Minibinder variants against a Bacillaceae acyl-CoA thioesterase

The target is an acyl-CoA thioesterase from Bacillaceae, or possibly one domain of it: MLTEKLKTLSSSPVWNHIGLELQYADSGKSKVSMPVKKEFLQIFEKVHGGILATLLDATMASAINSVLEDHVFSVTAEMKIQYLRPATGSILIGKGEVIQNGKTVTICKSEIYDEQDKMVAFATGTFVNKEKT

The starting binder is: NNDGKIFEAIRLGYKAASALRNGSPEAERLLREALRALDEVKDDERVMVPVVNAMVIISIVLDEGLDEFDPEAKATIAGAIQQNLEEIRQAM

A model of the two together, with the target as the first chain:
């Protein structure tokens, strides 16, 4: 079940433009699907690394927002990505998990799998927690 | 103090990363040993972020199984482990 915070996140202009679909986000874990569009392909017809980074970041943000208090939001400070194999096919799946949720800093991971459950890339991310007030 | 444990975790991490890169039959054992050593120092605020990042990378490899990664992917992963170990060392 999605909170209002997660509904707002997953319906934002970037999510709609890319076609990201939030499948699950609860208790610091997330799953996001991304249909592969022709516009995402680089010159060798593999999904562009920047598009993979967008899926990795959105997947981590979803996991983080599933455990943040209502008055707290997080901002990506750093993301380290390892690209392991070319991404092809019609859909990619991001899976995210909060590793450590500190007062000021949250550490998260995300992984991208293709339709054959082969890992395409993974990331670790450091996020700064900020209060709205 | 934790300095000795941190240096031991770095040493074991480099050994594990080298074994992974080279396809050593001992790679899985060394990765588990490095993971345990990193876990002992993960709460030291000087090095927490790169320690946790290294542990995540090692855990991903162990959870998926080493055979799921071809030699190029293993080399990429080994490099990522080593980068985090260098960050630990520099934070000391």
């Amino acid at each position: 079940m999605l909170t209002e915070k997660l509904k707002t996140l997953s319906s934002s202009p970037v999510w709609n433009h890319i076609g990201l679909e939030l499948q699950y986000a609860d208790s610091g874990k997330s799953k996001v699907s991304m249909p592969v569009k022709k516009e995402f392909l680089q010159i060798f017809e593999k999904v562009h690394g920047g598009i993979l980074a967008t899926l990795l970041d959105a997947t981590m943000a979803s996991a983080i927002n599933s455990v943040l208090e209502d008055h707290v939001f997080s901002v990506t400070a750093e993301m380290k990505i390892q690209y392991l194999r070319p991404a092809t096919g019609s859909i990619l799946i991001g899976k995210g998990e909060v590793i450590q949720n500190g007062k000021t800093v949250t550490i998260c991971k995300s992984e991208i799998y293709d339709e054959q459950d082969k890992m395409v890339a993974f990331a670790t991310g450091t996020f700064v927690n900020k209060e709205k007030t | 103090n934790n300095d000795g444990k941190i240096f031991e975790a770095i040493r074991l991490g480099y050994k594990a990363a080298s074994a992974l890169r080279n396809g050593s039959p001992e790679a899985e054992r060394l990765l588990r040993e490095a993971l345990r050593a990193l876990d002992e120092v993960k709460d030291d605020e000087r090095v927490m972020v790169p320690v946790v990042n290294a542990m995540v990378i090692i855990s991903i490899v162990l959870d998926e199984g080493l055979d799921e990664f071809d030699p190029e992917a293993k080399a990429t992963i080994a490099g990522a482990i080593q980068q985090n170990l260098e960050e630990i060392r520099q934070a000391m």

All structures and changes in binding described here are computed, not measured.

When M48->T, V56->L and A80->N are introduced together, the predicted complex is far weaker than with the starting binder, which stays the reference. In the reference, V56 rests against target I99, K109 and T124, A80 meets target Q82, and M48 grazes target Q100 and I107. The variant cannot be placed reliably on the target, and this result alone singles out none of the mutations.

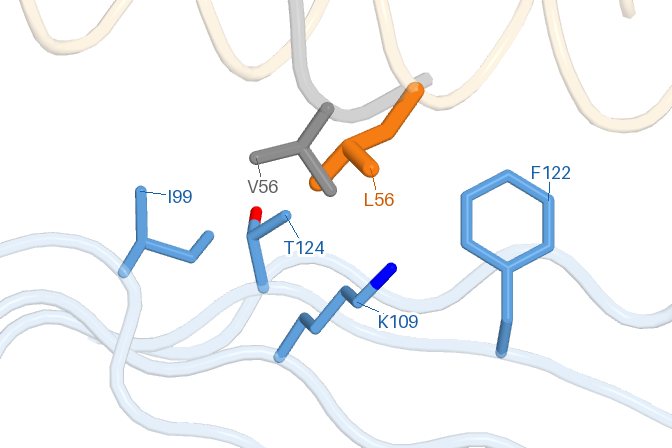
V56->L beside target I99, K109, F122 and T124, with the old side chain gray, the new one orange and target residues blue. Each close-up shows one of several predicted models, with close polar atoms joined by dashes; the description keeps to bonds found in a majority of the models.

With M48->L, E64->D and A80->G, the binder is predicted to grip the target far worse, and no dependable bound arrangement emerges. Shortening E64 may cost its hydrogen bond to target Y113 and its contact with target M119, while glycine removes the methyl group facing target Q82 and may loosen the binder's helix 4.

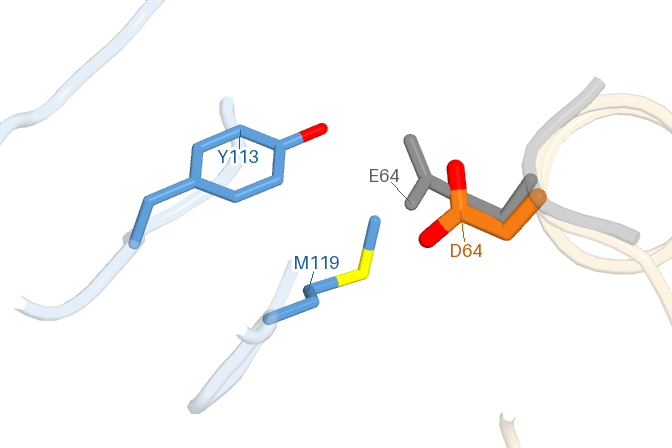
E64->D beside target Y113 and M119.

Should V56->L be made alone, recognition of the target is expected to deteriorate sharply. This mutation is enough to leave the binder without a convincing placement. Leucine branches one carbon farther from the backbone than valine, and that shape probably fits poorly among target I99, K109 and T124.

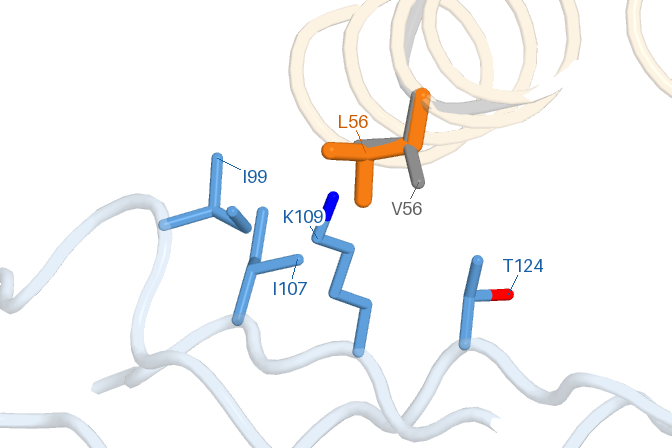
V56->L among target I99, I107, K109 and T124.

When I60->V is introduced in helix 3, the modelled complex is weaker. Valine keeps the contacts with target M119 and F122 but no longer reaches target K109, suggesting that it underfills the site. Binder E87 also comes close to target E78, pairing like charges.

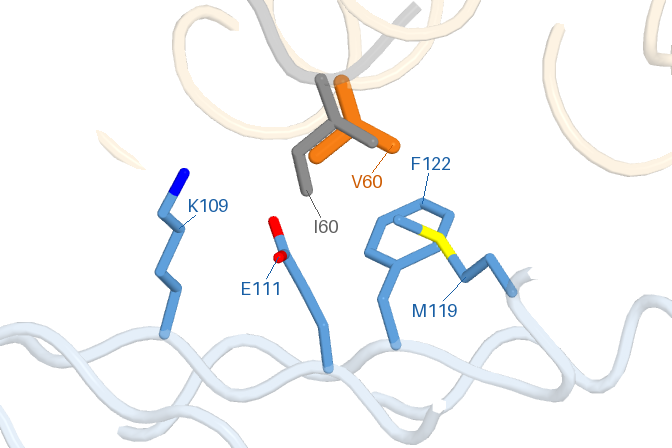
I60->V near target K109, E111, M119 and F122.

With V56->I, the binder is predicted to grip the target better, and this variant becomes the reference. Isoleucine lies against the same target residues as valine: I99, K109 and T124. It adds a carbon while keeping the branch at the beta carbon, so it plausibly fills the space more completely.

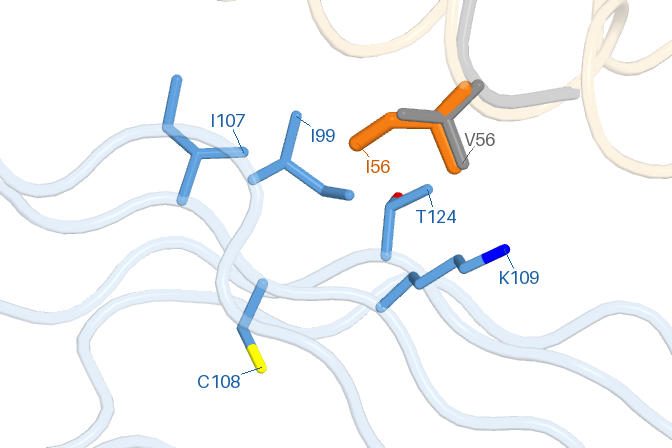
V56->I among target I99, I107, C108, K109 and T124.

Should E64->D be made on this new reference, predicted recognition deteriorates. Glutamate hydrogen-bonds to target Y113 and leans on target M119, whereas aspartate hardly reaches either. The charge is unchanged, so lost length is the likely cause. A hydrogen bond gained between binder N84 and target K80 does not make up for it.

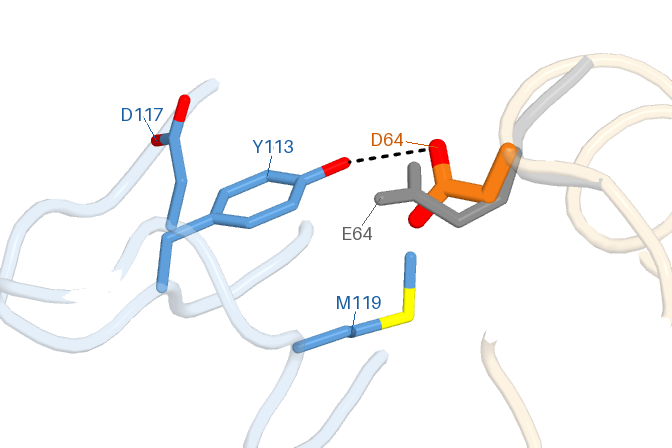
E64->D near target Y113, D117 and M119.

When F69->H is introduced in the loop between helices 3 and 4, the computed complex is weaker. Phenylalanine sits against target L84, but histidine only brushes it, and binder A73 loses its contact there too. The smaller, more polar ring is probably a poorer partner for this leucine.

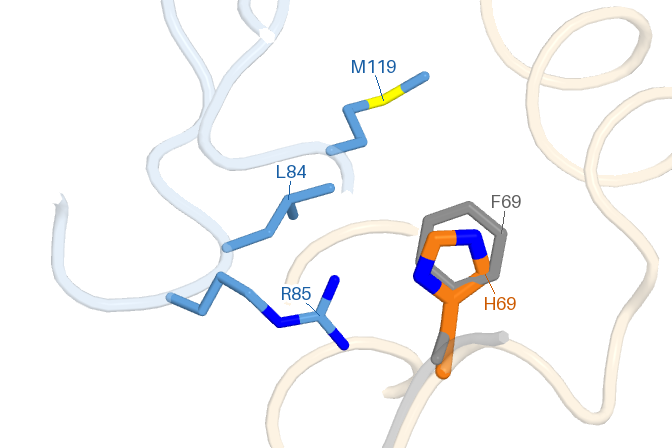
F69->H beside target L84, R85 and M119.

With I77->Q in helix 4, the binder's predicted grip is far worse. Isoleucine spans target L84 and F122; glutamine keeps F122 but trades L84 for contact and a hydrogen bond with target Q82. Other contacts rearrange: among them, binder E68 gains a salt bridge to target R85, while E64 loses its bond to target Y113. A polar amide seems ill suited to this hydrophobic patch.

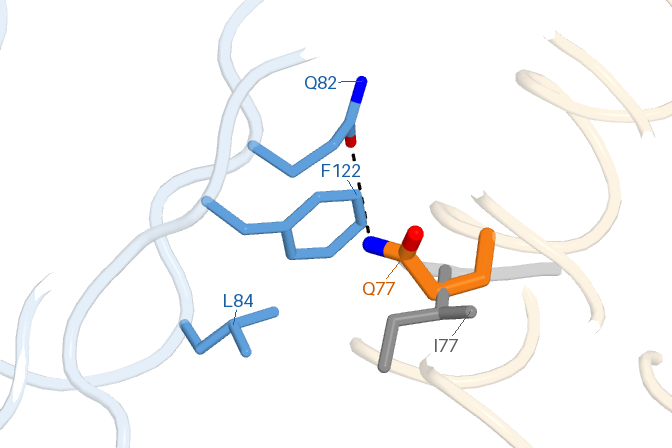
I77->Q near target Q82, L84 and F122.

Should V52->M be made in helix 3, recognition is expected to continue essentially unaltered, and the reference keeps valine. Both side chains rest on target I107. The longer methionine finds no additional partner, which may be why it brings no benefit.

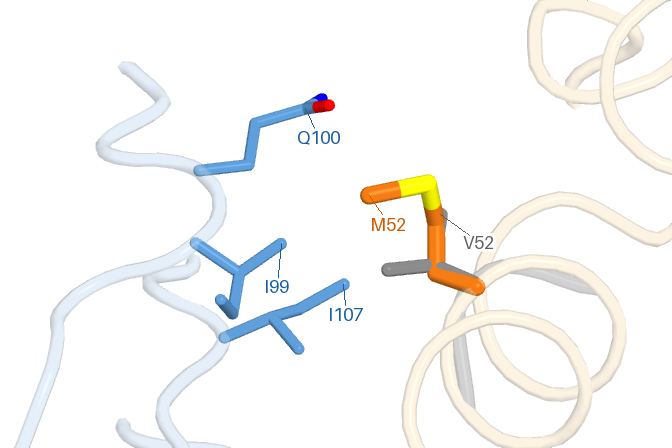
V52->M beside target I99, Q100 and I107.

When I60->Y is introduced, the predicted complex is far weaker, and its geometry is uncertain. In the reference, I60 nestles among target K109, E111, M119 and F122. A rigid phenol ring is probably too bulky here, just as valine appears too small.

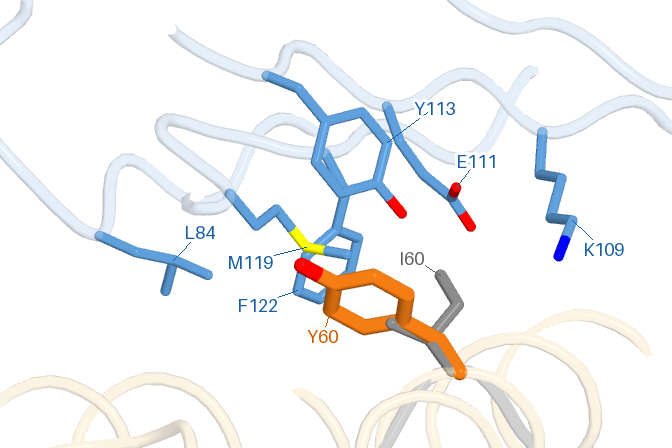
I60->Y, overlaid on the reference pose, near target L84, K109, E111, Y113, M119 and F122.

With I57->N, E68->I and F69->D, the binder grips far worse in the prediction and has no credible docked position. The mutations put polar groups where I57 meets target F122 and F69 meets target L84, and remove the charge that lets E68 form a salt bridge with target K118. Each could do harm, but their shares cannot be separated.

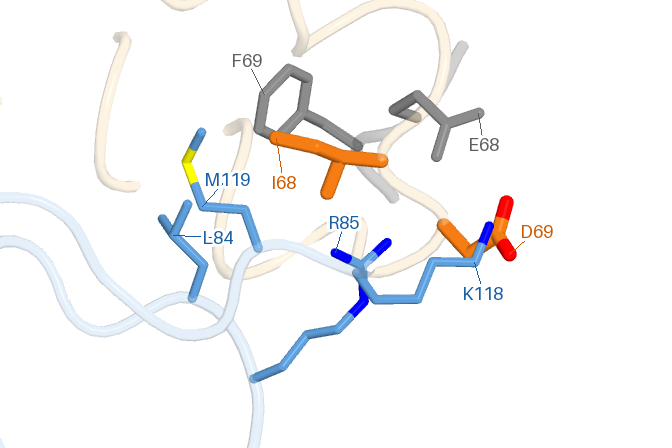
E68->I and F69->D, overlaid on the reference pose, near target L84, R85, K118 and M119.

Should M48->Y, V52->L and N84->Y be made together, recognition is predicted to improve, and all three pass into the reference. Y48 settles against target Q100, which methionine only skimmed, and L52 reaches target Q100 as well as I107. Where N84 scarcely met target K80, Y84 lies against it and against target T124, hydrogen-bonding to the threonine. Binder V49, N53 and I57 gain contacts with target I107, T126 and T124, respectively, while binder I60, E64 and A73 lose their links to target K109, Y113 and L84. The larger side chains may cover the target's strands better, though no single mutation can take the credit.

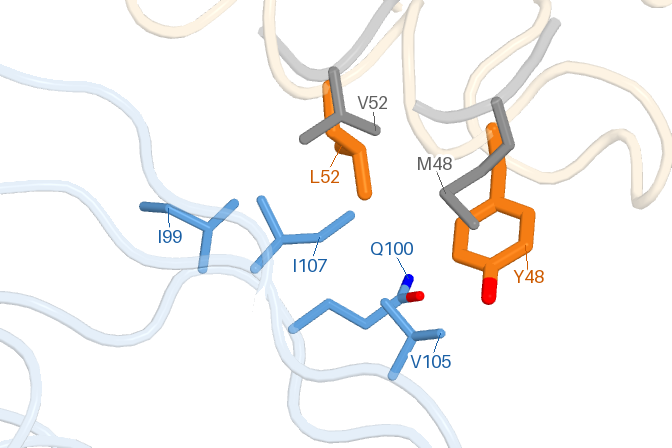
V52->L and M48->Y near target I99, Q100, V105 and I107.

When I56->E is introduced, the modelled complex is far weaker, with no trustworthy binding geometry. Although target K109 offers an opposite charge nearby, glutamate gives up the branched hydrocarbon that fits against target I99, K109 and T124, and burying its carboxylate is probably costly.

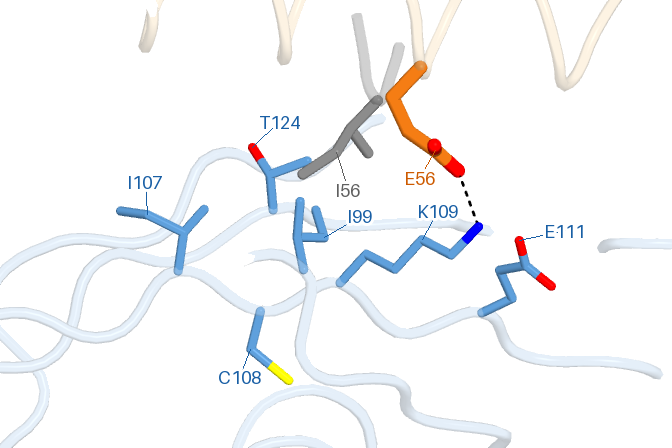
I56->E among target I99, I107, K109, E111 and T124.

With E64->Q, the binder is expected to grip the target better, and the mutation joins the reference. Both side chains lie against target M119, so the contacts do not explain the gain. Glutamine keeps the length that aspartate lacks, and a neutral group may sit more comfortably beside methionine.

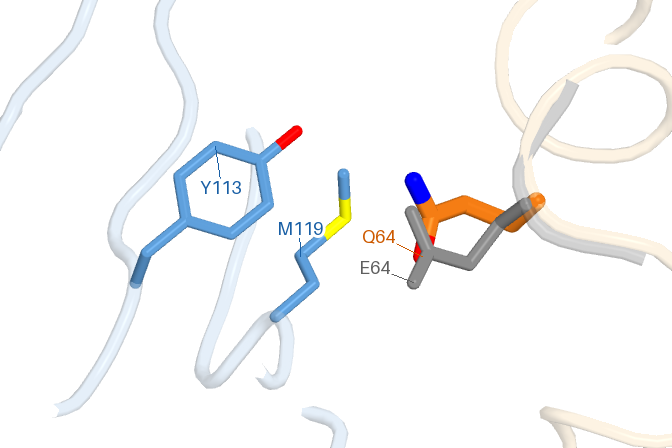
E64->Q beside target Y113 and M119.

Should L52->I be made, predicted recognition stays about the same, and leucine is retained. Isoleucine holds the contacts with target Q100 and I107 and adds target I99, to no evident advantage. As with the earlier methionine, this position seems tolerant of different hydrophobic shapes.

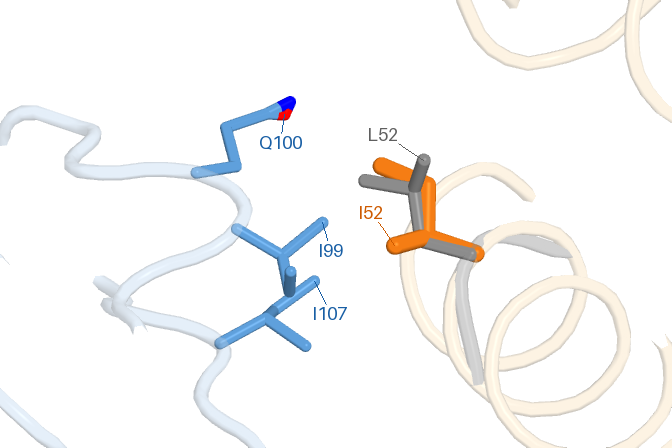
L52->I beside target I99, Q100 and I107.

When I56->M is introduced, the computed complex is far weaker. Methionine touches target I107 and C108 in addition to I99, K109 and T124, but binder Y84 no longer rests against target T124. The long, unbranched chain may disturb the surrounding fit despite its wider reach.

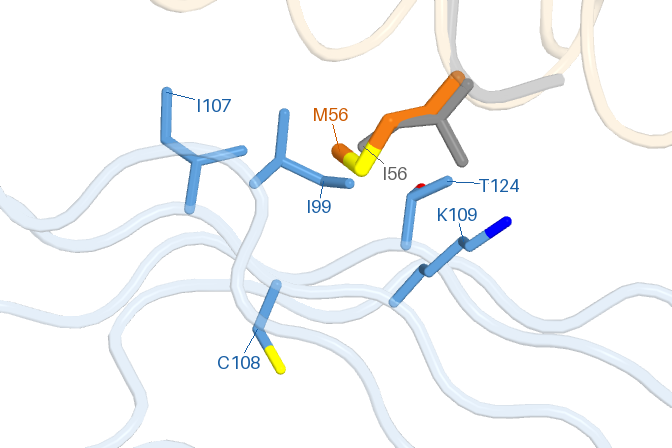
I56->M among target I99, I107, C108, K109 and T124.

The best design overall carries M48->Y, V52->L, V56->I, E64->Q and N84->Y. Its interface is modelled with confidence, and it is predicted to bind far better than the start: NNDGKIFEAIRLGYKAASALRNGSPEAERLLREALRALDEVKDDERVYVPVLNAMIIISIVLDQGLDEFDPEAKATIAGAIQQYLEEIRQAM

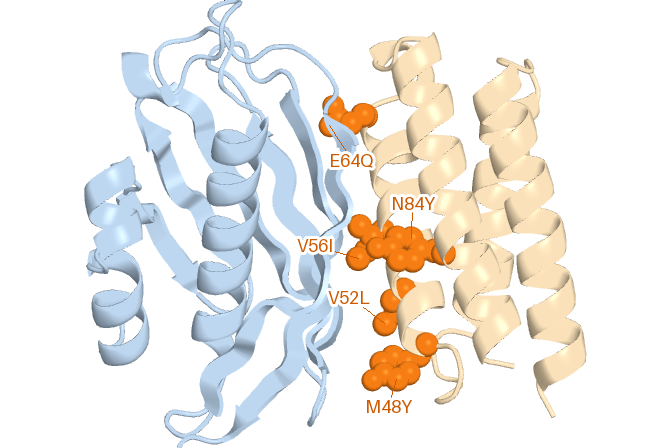
The final complex, with the target pale blue, the binder pale orange and the side chains that differ from the start as orange spheres.

The predictions favor a binder that lays closely fitted hydrophobic side chains across the target's strands. Binder position 56, facing target I99, K109 and T124, appears to need beta branching: isoleucine does best and valine next, while leucine, methionine and glutamate do far worse. Isoleucine is also preferred at 60, against target M119 and F122, over both valine and tyrosine. Around target L84 and F122, the predictions favor keeping binder F69 and I77 and avoiding polar replacements.

Binder position 64 does best with glutamine, which is neutral and long enough to reach target M119. Tyrosines at 48 and 84, facing target Q100 and T124 respectively, are favored as a set with L52, although 52 accepts several hydrophobic residues. Extra contacts alone do not ensure better predicted binding; the shape and polarity of each side chain seem to matter more.